# Designing an antibody Fv against a Double Cache domain protein

The target is a Double Cache domain-containing protein from unclassified Desulfobulbaceae.

Target sequence: MAGEWQRTDGGYLIKVNNVQRDGKATVKYFNPRPIHVAQATISRQEGLIKLFLKLQDKGYEGSTYTLYYYAEKDAMAGFYYQAAMDRTYQVIFIRKDKTD

Starting Fv, with each chain numbered sequentially: VH: DVQLQESGPSLVKPSQTLSLTCSVTGDSIEFIFLSWIRKFPGNRLEYMGYVFGGVLTGYNPSLKSRISITRDTSKNQYYLDLNSVTTEDTATYYCANNGFAYWGQGTLVTVSA VL: DIVLTQSPATLSVTPGNSVSLSCRASQSVGNRLHWYQQKSHESPRLLIKYAEDRASGIPSRFRGRGRGTRFRLSINSVETEDFGMYFCQQADIGSSTFGGGTKLEIK

Co-folded model of the target and the binder:
Amino acid sequence: MAGEWQRTDGGYLIKVNNVQRDGKATVKYFNPRPIHVAQATISRQEGLIKLFLKLQDKGYEGSTYTLYYYAEKDAMAGFYYQAAMDRTYQVIFIRKDKTD
Amino acid sequence: DVQLQESGPSLVKPSQTLSLTCSVTGDSIEFIFLSWIRKFPGNRLEYMGYVFGGVLTGYNPSLKSRISITRDTSKNQYYLDLNSVTTEDTATYYCANNGFAYWGQGTLVTVSA
Amino acid sequence: DIVLTQSPATLSVTPGNSVSLSCRASQSVGNRLHWYQQKSHESPRLLIKYAEDRASGIPSRFRGRGRGTRFRLSINSVETEDFGMYFCQQADIGSSTFGGGTKLEIK
């Protein structure tokens, strides 16, 4: 799950580094400017690797990503909860690399 | 390249289960989410729900007690089951990929005694 | 639930003229509103995503505008292939809703 991931419907970027055995990871989020991440946890749900992000900063309080690794296509997909609007979106992130 | 096609019975009796298949072709990244949508007589569209990766689902609350969307883990087929149908479930049923860029041709299902 | 109200219900137009279709949301949806065209005996065709972004292969005569609760789809110089139904959709997981549609017909 480590790497750089770009949301397919915009310029949103997640960078995942330093994935630890206890599920802690260093995660940065960009839209397109950096948005601070209050919480980042990697775990498992129903056999899927799960990444939970909680965002902070003005306008993002309480907003979360709940993402699952889809190994068949090396993608992260799941849900963005937009707390300000109390709405949830389906989202897909593809791995960003320099040859892309 | 990307294609979806719905199949199943065109007539279902009230109280039975409506069961439909969506057959897909194309890169599997296009079907990470697979959704079902229906169009009622009178041109009203209703989003029914989705399945992600064959495992996780999200359903329209109005259908939650009656609906199941699943994937054949051997690939290329997705299923809609809608339990305890009534005549109000008469509609054209569509499957669609992530982003709704591709839709099947639709299949009309009539619920009639 | 978010209710999307489309107006007018029917629009009669001579090819070559321009039209604007309205979609009004009962609550703010930000930019999370999509537009579809559906012709008789066809499946819906995605025209505009996120209020203003044309989908792949959609001609530039289709333009979306709006955010919040008020959205419009404009069609400049309507062509004969443009007649049919037009729907807006708000994109919320599991409870996504569609407008009632606008029928664009030849005058």

Every structure and binding outcome here is computed, and none is measured.

## Mutant 1

Q: Heavy-chain F33 lies against target A77, G78, F79 and Q90, and light-chain D92 forms a salt bridge with target R87. What do heavy-chain F33Y and light-chain D92E do together?

A: They are predicted to be harmful, and the model cannot place the mutant reliably. The added hydroxyl may crowd a snug site, or the longer acid may fit poorly.

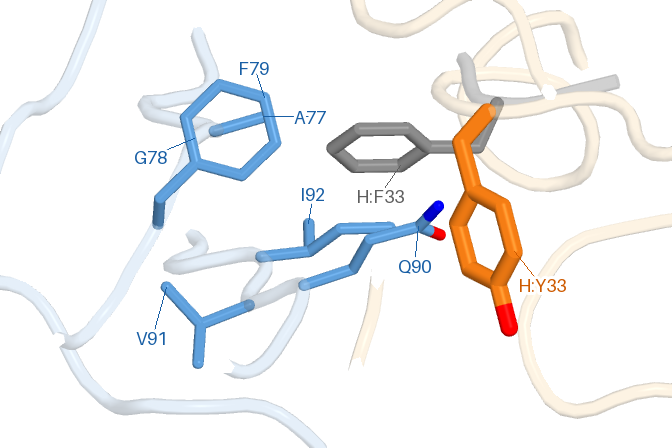
Heavy-chain F33Y overlaid on the parent's pose near target A77, G78, F79 and Q90, with the old side chain gray, the new one orange and target residues blue. Dashes in these pictures mark polar contacts in a single prediction; the text counts only contacts that most of the models share.

## Mutant 2

Q: Heavy-chain D27 pairs with target K73, heavy-chain I32 meets target Y70, and heavy-chain F52 covers target L48, Y68 and A77. Light-chain Y50 has no stable contact. How do heavy-chain D27N, I32L and F52Y fare with light-chain Y50N?

A: Predicted affinity is lower, and no dependable pose emerges. Losing the charge pair or burying a hydroxyl could be responsible, but the substitutions cannot be separated.

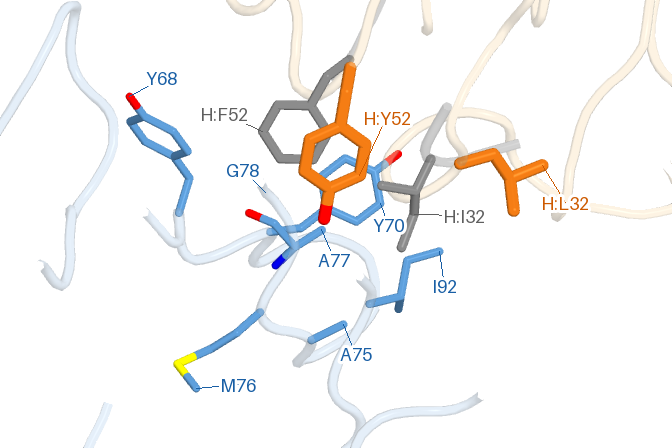
Heavy-chain F52Y and I32L overlaid on the parent's pose near target Y68, Y70 and A77.

## Mutant 3

Q: Heavy-chain Y50 grazes target F79, and heavy-chain V55 rests on target E46. Light-chain Q27 brushes target R87, the partner of light-chain D92. What follows from heavy-chain Y50G and V55F with light-chain Q27M and D92G?

A: The mutant is less likely to bind, by the model, and its placement is uncertain. The glycines remove a ring and a charge, and may loosen their loops.

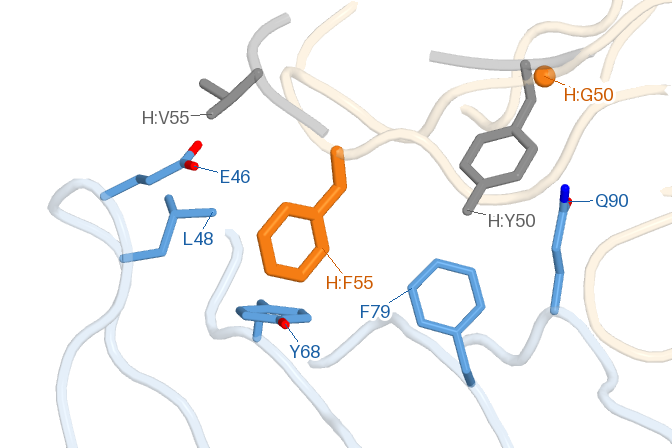
Heavy-chain V55F and Y50G overlaid on the parent's pose near target E46, L48 and F79.

## Mutant 4

Q: In CDR-L1, light-chain N31 has no steady partner and light-chain R32 leans on target Y89. What is the effect of N31H with R32Y?

A: The pair is predicted to be beneficial and enters the parent sequence. Light-chain Y32 keeps the Y89 contact and hydrogen-bonds to target R7, while light-chain H31 skims target R7, D9 and Y12. Tyrosine plausibly suits a site beside R7 better than another positive charge does.

The pose also shifts. Heavy-chain F52 gains target G78 and F79, and heavy-chain I29 reaches target Y70. Heavy-chain L56 leaves target L48 and Y68, and heavy-chain R71 loses its hydrogen bond to Y70.

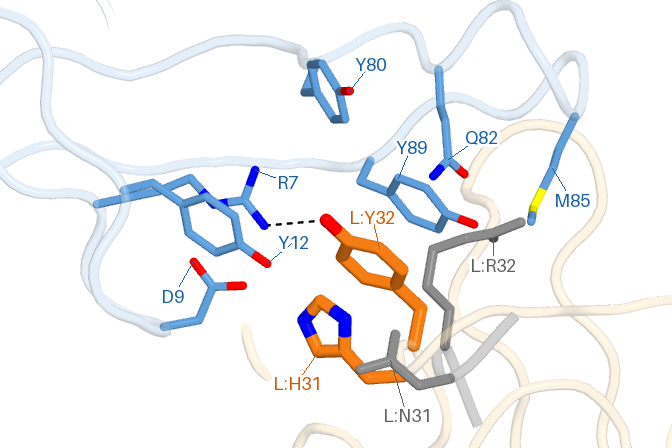
Light-chain R32Y and N31H near target R7, D9, Y12 and Y89.

## Mutant 5

Q: Heavy-chain E30, in CDR-H1, only just reaches target I92. What does E30T do?

A: It is predicted to be helpful and is carried forward. The threonine has no lasting contact, but heavy-chain D27 settles against target K73, heavy-chain S28 hydrogen-bonds to target E72, and heavy-chain I32 gains target A77. Removing a charge beside hydrophobic I92 may let the loop sit better.

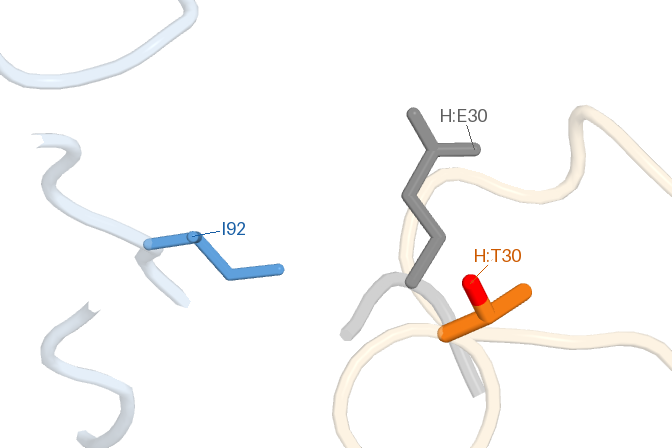
Heavy-chain E30T near target I92.

## Mutant 6

Q: Heavy-chain L56, in CDR-H2, now rests against target F79. How does its isomer fare in L56I?

A: Predicted affinity is much lower, with no trustworthy pose. Isoleucine is similarly hydrophobic but branches closer to the backbone, so shape probably matters here.

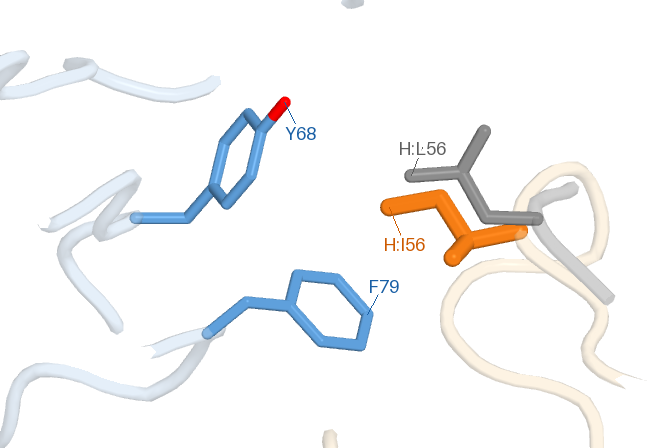
Heavy-chain L56I overlaid on the parent's pose near target Y68 and F79.

## Mutant 7

Q: Light-chain V29 brushes target R87 and Y89, and light-chain D53 grazes target D9. What happens with light-chain V29E and D53K?

A: They are predicted to be deleterious. Light-chain E29 forms a salt bridge with R87 and light-chain K53 stays at the fringe of D9, but the heavy-chain D27 packing and S28 hydrogen bond disappear. The valine may support its loop in a way that a new charge pair cannot replace.

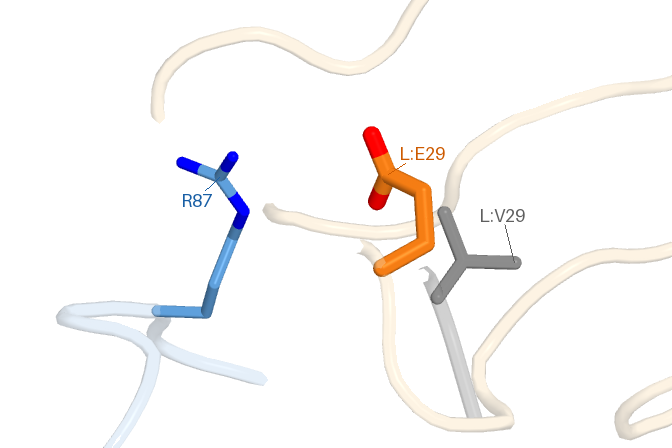
Light-chain V29E near target R87.

## Mutant 8

Q: Heavy-chain I32 touches target Y70 and A77, and heavy-chain F33 touches target G78, F79 and Q90. Light-chain I93 contacts target F79, T88, Y89 and Q90, with a backbone hydrogen bond to T88. What about heavy-chain I32W and F33T with light-chain I93F?

A: The mutant is far less likely to bind, by the model, which finds no convincing arrangement. Two side chains grow while a central ring vanishes, and any of these changes could spoil the fit.

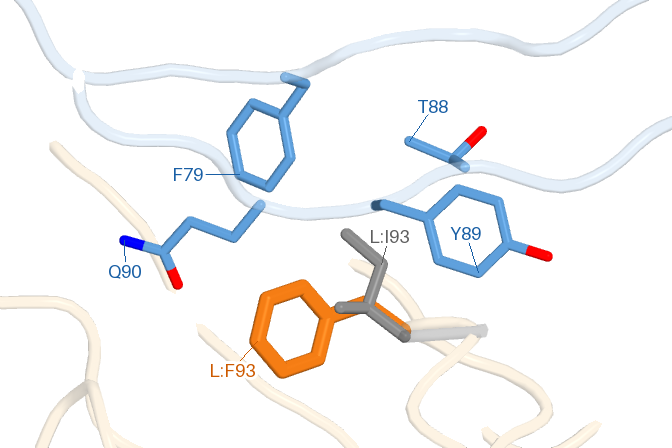
Light-chain I93F near target F79, T88, Y89 and Q90.

## Mutant 9

Q: Heavy-chain F31 makes no consistent contact with the target. Does F31S matter?

A: It is predicted to be neutral, and the parent sequence stays. The serine has no partner either, which likely explains the tolerance. Heavy-chain T30 gains target I92, while heavy-chain S28 and I32 lose target E72 and A77, respectively.

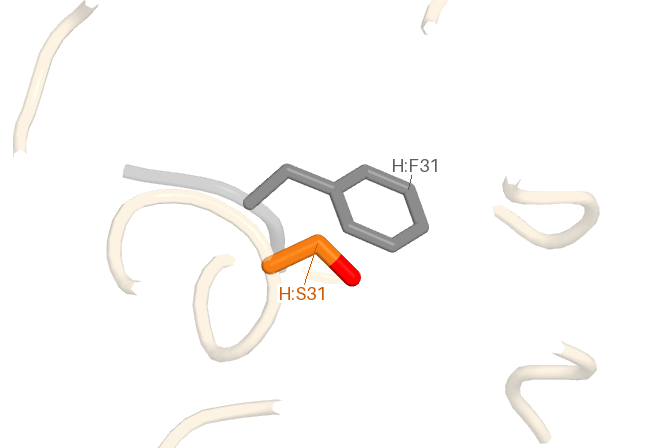
Heavy-chain F31S, with no target residue close enough to draw.

## Mutant 10

Q: Light-chain Y32 hydrogen-bonds to target R7 and lies against both R7 and target Y89. Light-chain Y50 now meets target D9. What do light-chain Y32V and Y50N do?

A: They are predicted to be very harmful. The valine keeps only Y89, and the asparagine loses D9. Heavy-chain L56 regains target Y68, but heavy-chain F52 loses target G78 and F79, and heavy-chain S28 loses target E72. One or both tyrosines probably help hold the pose.

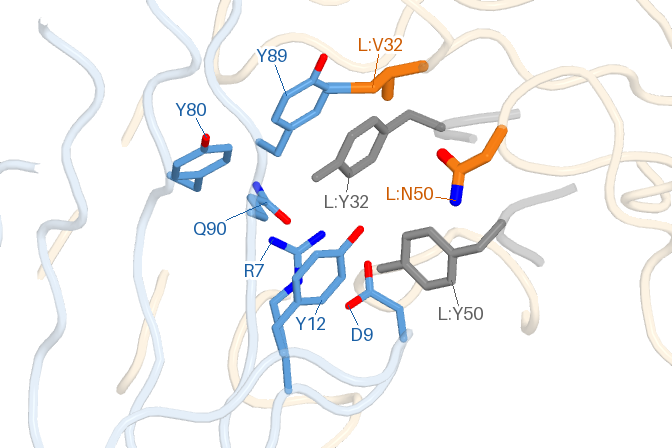
Light-chain Y32V and Y50N near target R7, D9 and Y89.

## Mutant 11

Q: In CDR-L3, light-chain D92 sits against target R87 and hydrogen-bonds to the backbone of target T88. Light-chain I93 spans target F79 and T88 through Q90. How do D92Y and I93V fare?

A: Predicted affinity is far lower, and the pose is unresolved. Swapping a small acid for a bulky ring beside R87 is a plausible cause, though the valine may contribute.

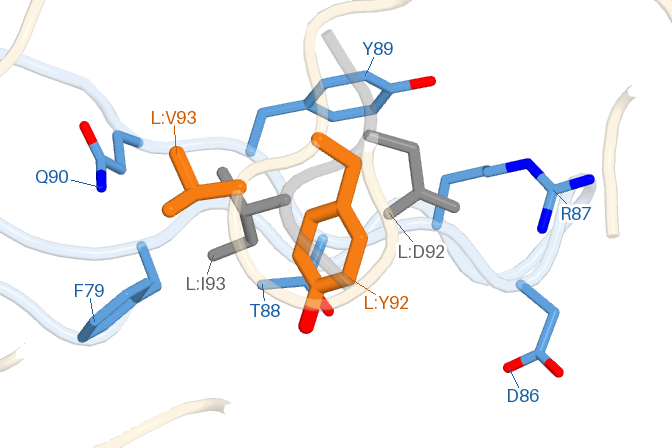
Light-chain I93V and D92Y near target F79, R87, T88 and Q90.

## Mutant 12

Q: Heavy-chain I32 contacts target Y70 and A77, heavy-chain G54 has no regular partner, and light-chain A91 skims target T88 and Y89. What comes of heavy-chain I32F and G54T with light-chain A91L?

A: They are predicted to be beneficial and join the parent sequence. Heavy-chain F32 keeps both contacts and adds target I92. Heavy-chain T54 grazes target E46, and light-chain L91 touches as lightly as the alanine did. The heavy-chain D27 packing and S28 hydrogen bond are lost. Fuller coverage of the hydrophobic patch may explain the gain, although I32F is not tested alone.

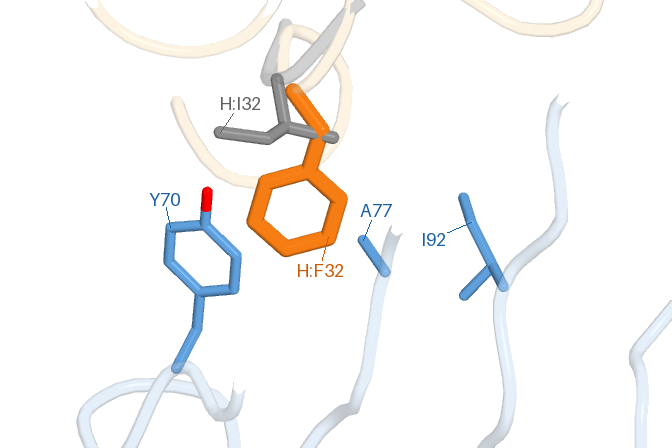
Heavy-chain I32F near target Y70, A77 and I92.

## Mutant 13

Q: Light-chain G94, in CDR-L3, has no steady hold on the target. What does G94V change?

A: It is predicted to be harmless but no improvement, so it is not kept. The valine also finds no partner, suggesting spare room here.

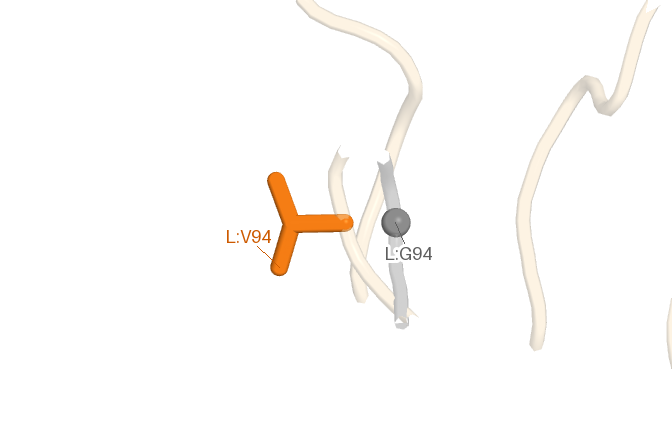
Light-chain G94V, with no target residue near enough to show.

## Mutant 14

Q: Light-chain Y50 meets target D9. Light-chain D92 pairs with target R87 and bonds to the target T88 backbone, while light-chain I93 touches target F79, T88 and Q90. What is the result of light-chain Y50A, D92L and I93K?

A: The set is predicted to be strongly deleterious, leaving no credible pose. Removing the acid and adding a lysine near R87 may turn attraction into repulsion, and the lost ring could also count.

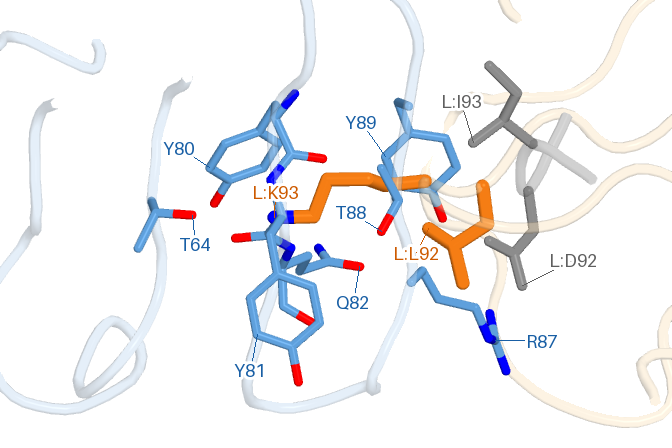
Light-chain I93K and D92L overlaid on the parent's pose near target R87, T88 and Y89.

## Mutant 15

Q: Heavy-chain G53 and light-chain G30 lack stable contacts, and heavy-chain V55 rests on target E46. Light-chain I93 touches target F79, T88 and Q90, bonding to T88 through its backbone. How do heavy-chain G53L and V55G fare with light-chain G30D and I93A?

A: Predicted affinity is higher, and all four are kept. Light-chain D30 hydrogen-bonds to target Q82, heavy-chain L53 brushes target Y70, and heavy-chain G55 gives up E46. Light-chain A93 retains the T88 contact and backbone bond, suggesting that isoleucine's bulk is dispensable here.

Heavy-chain T54 and L56 pick up target Y68 and F79, respectively, and light-chain S28 reaches target M85. Light-chain H31 loses a hydrogen bond to target D9 and its packing against target Y12. No single substitution can be credited.

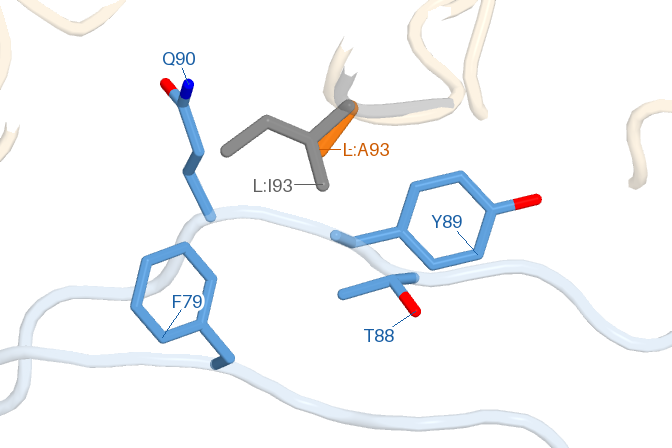
Light-chain I93A near target F79, T88, Y89 and Q90.

## What this target wants from a binder

Mutant 15 is the best design overall, with a confidently modelled interface and much higher predicted affinity than the start. It carries heavy-chain E30T, I32F, G53L, G54T and V55G, and light-chain G30D, N31H, R32Y, A91L and I93A.

Final sequence: VH: DVQLQESGPSLVKPSQTLSLTCSVTGDSITFFFLSWIRKFPGNRLEYMGYVFLTGLTGYNPSLKSRISITRDTSKNQYYLDLNSVTTEDTATYYCANNGFAYWGQGTLVTVSA VL: DIVLTQSPATLSVTPGNSVSLSCRASQSVDHYLHWYQQKSHESPRLLIKYAEDRASGIPSRFRGRGRGTRFRLSINSVETEDFGMYFCQQLDAGSSTFGGGTKLEIK

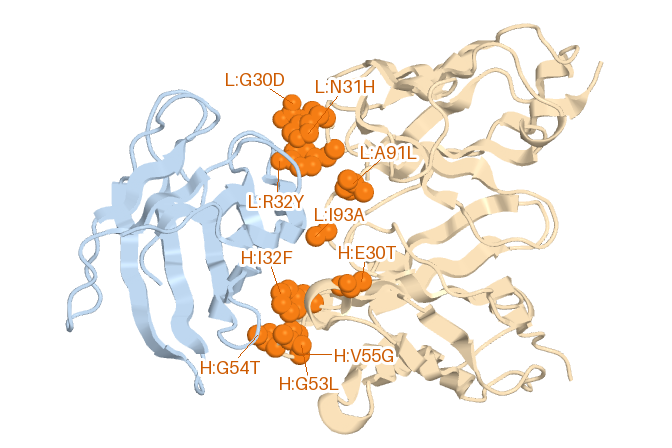
The final complex, with the target pale blue, the binder pale orange and side chains that differ from the start as orange spheres.

On the heavy chain, the predictions favor phenylalanines at 32, 33 and 52, covering the largely hydrophobic strand surface around target Y68, Y70, A77, F79 and I92. They also favor leucine at 56 against target F79 and threonine over glutamate at 30. At the edge, heavy-chain D27 pairs with target K73.

On the light chain, they favor tyrosines at 32, by target R7 and Y89, and at 50, by target D9. Polar D30 and H31 hydrogen-bond to target Q82 and Y12. Aspartate suits 92 beside target R87, and alanine suffices at 93, whose backbone bonds to target T88.

The clearest thing to avoid is heavy-chain L56I. The predictions also discourage replacing heavy-chain F33 or light-chain Y50 or D92, shrinking light-chain Y32, and putting an acid at light-chain 29, although these changes are only tested in combination with others.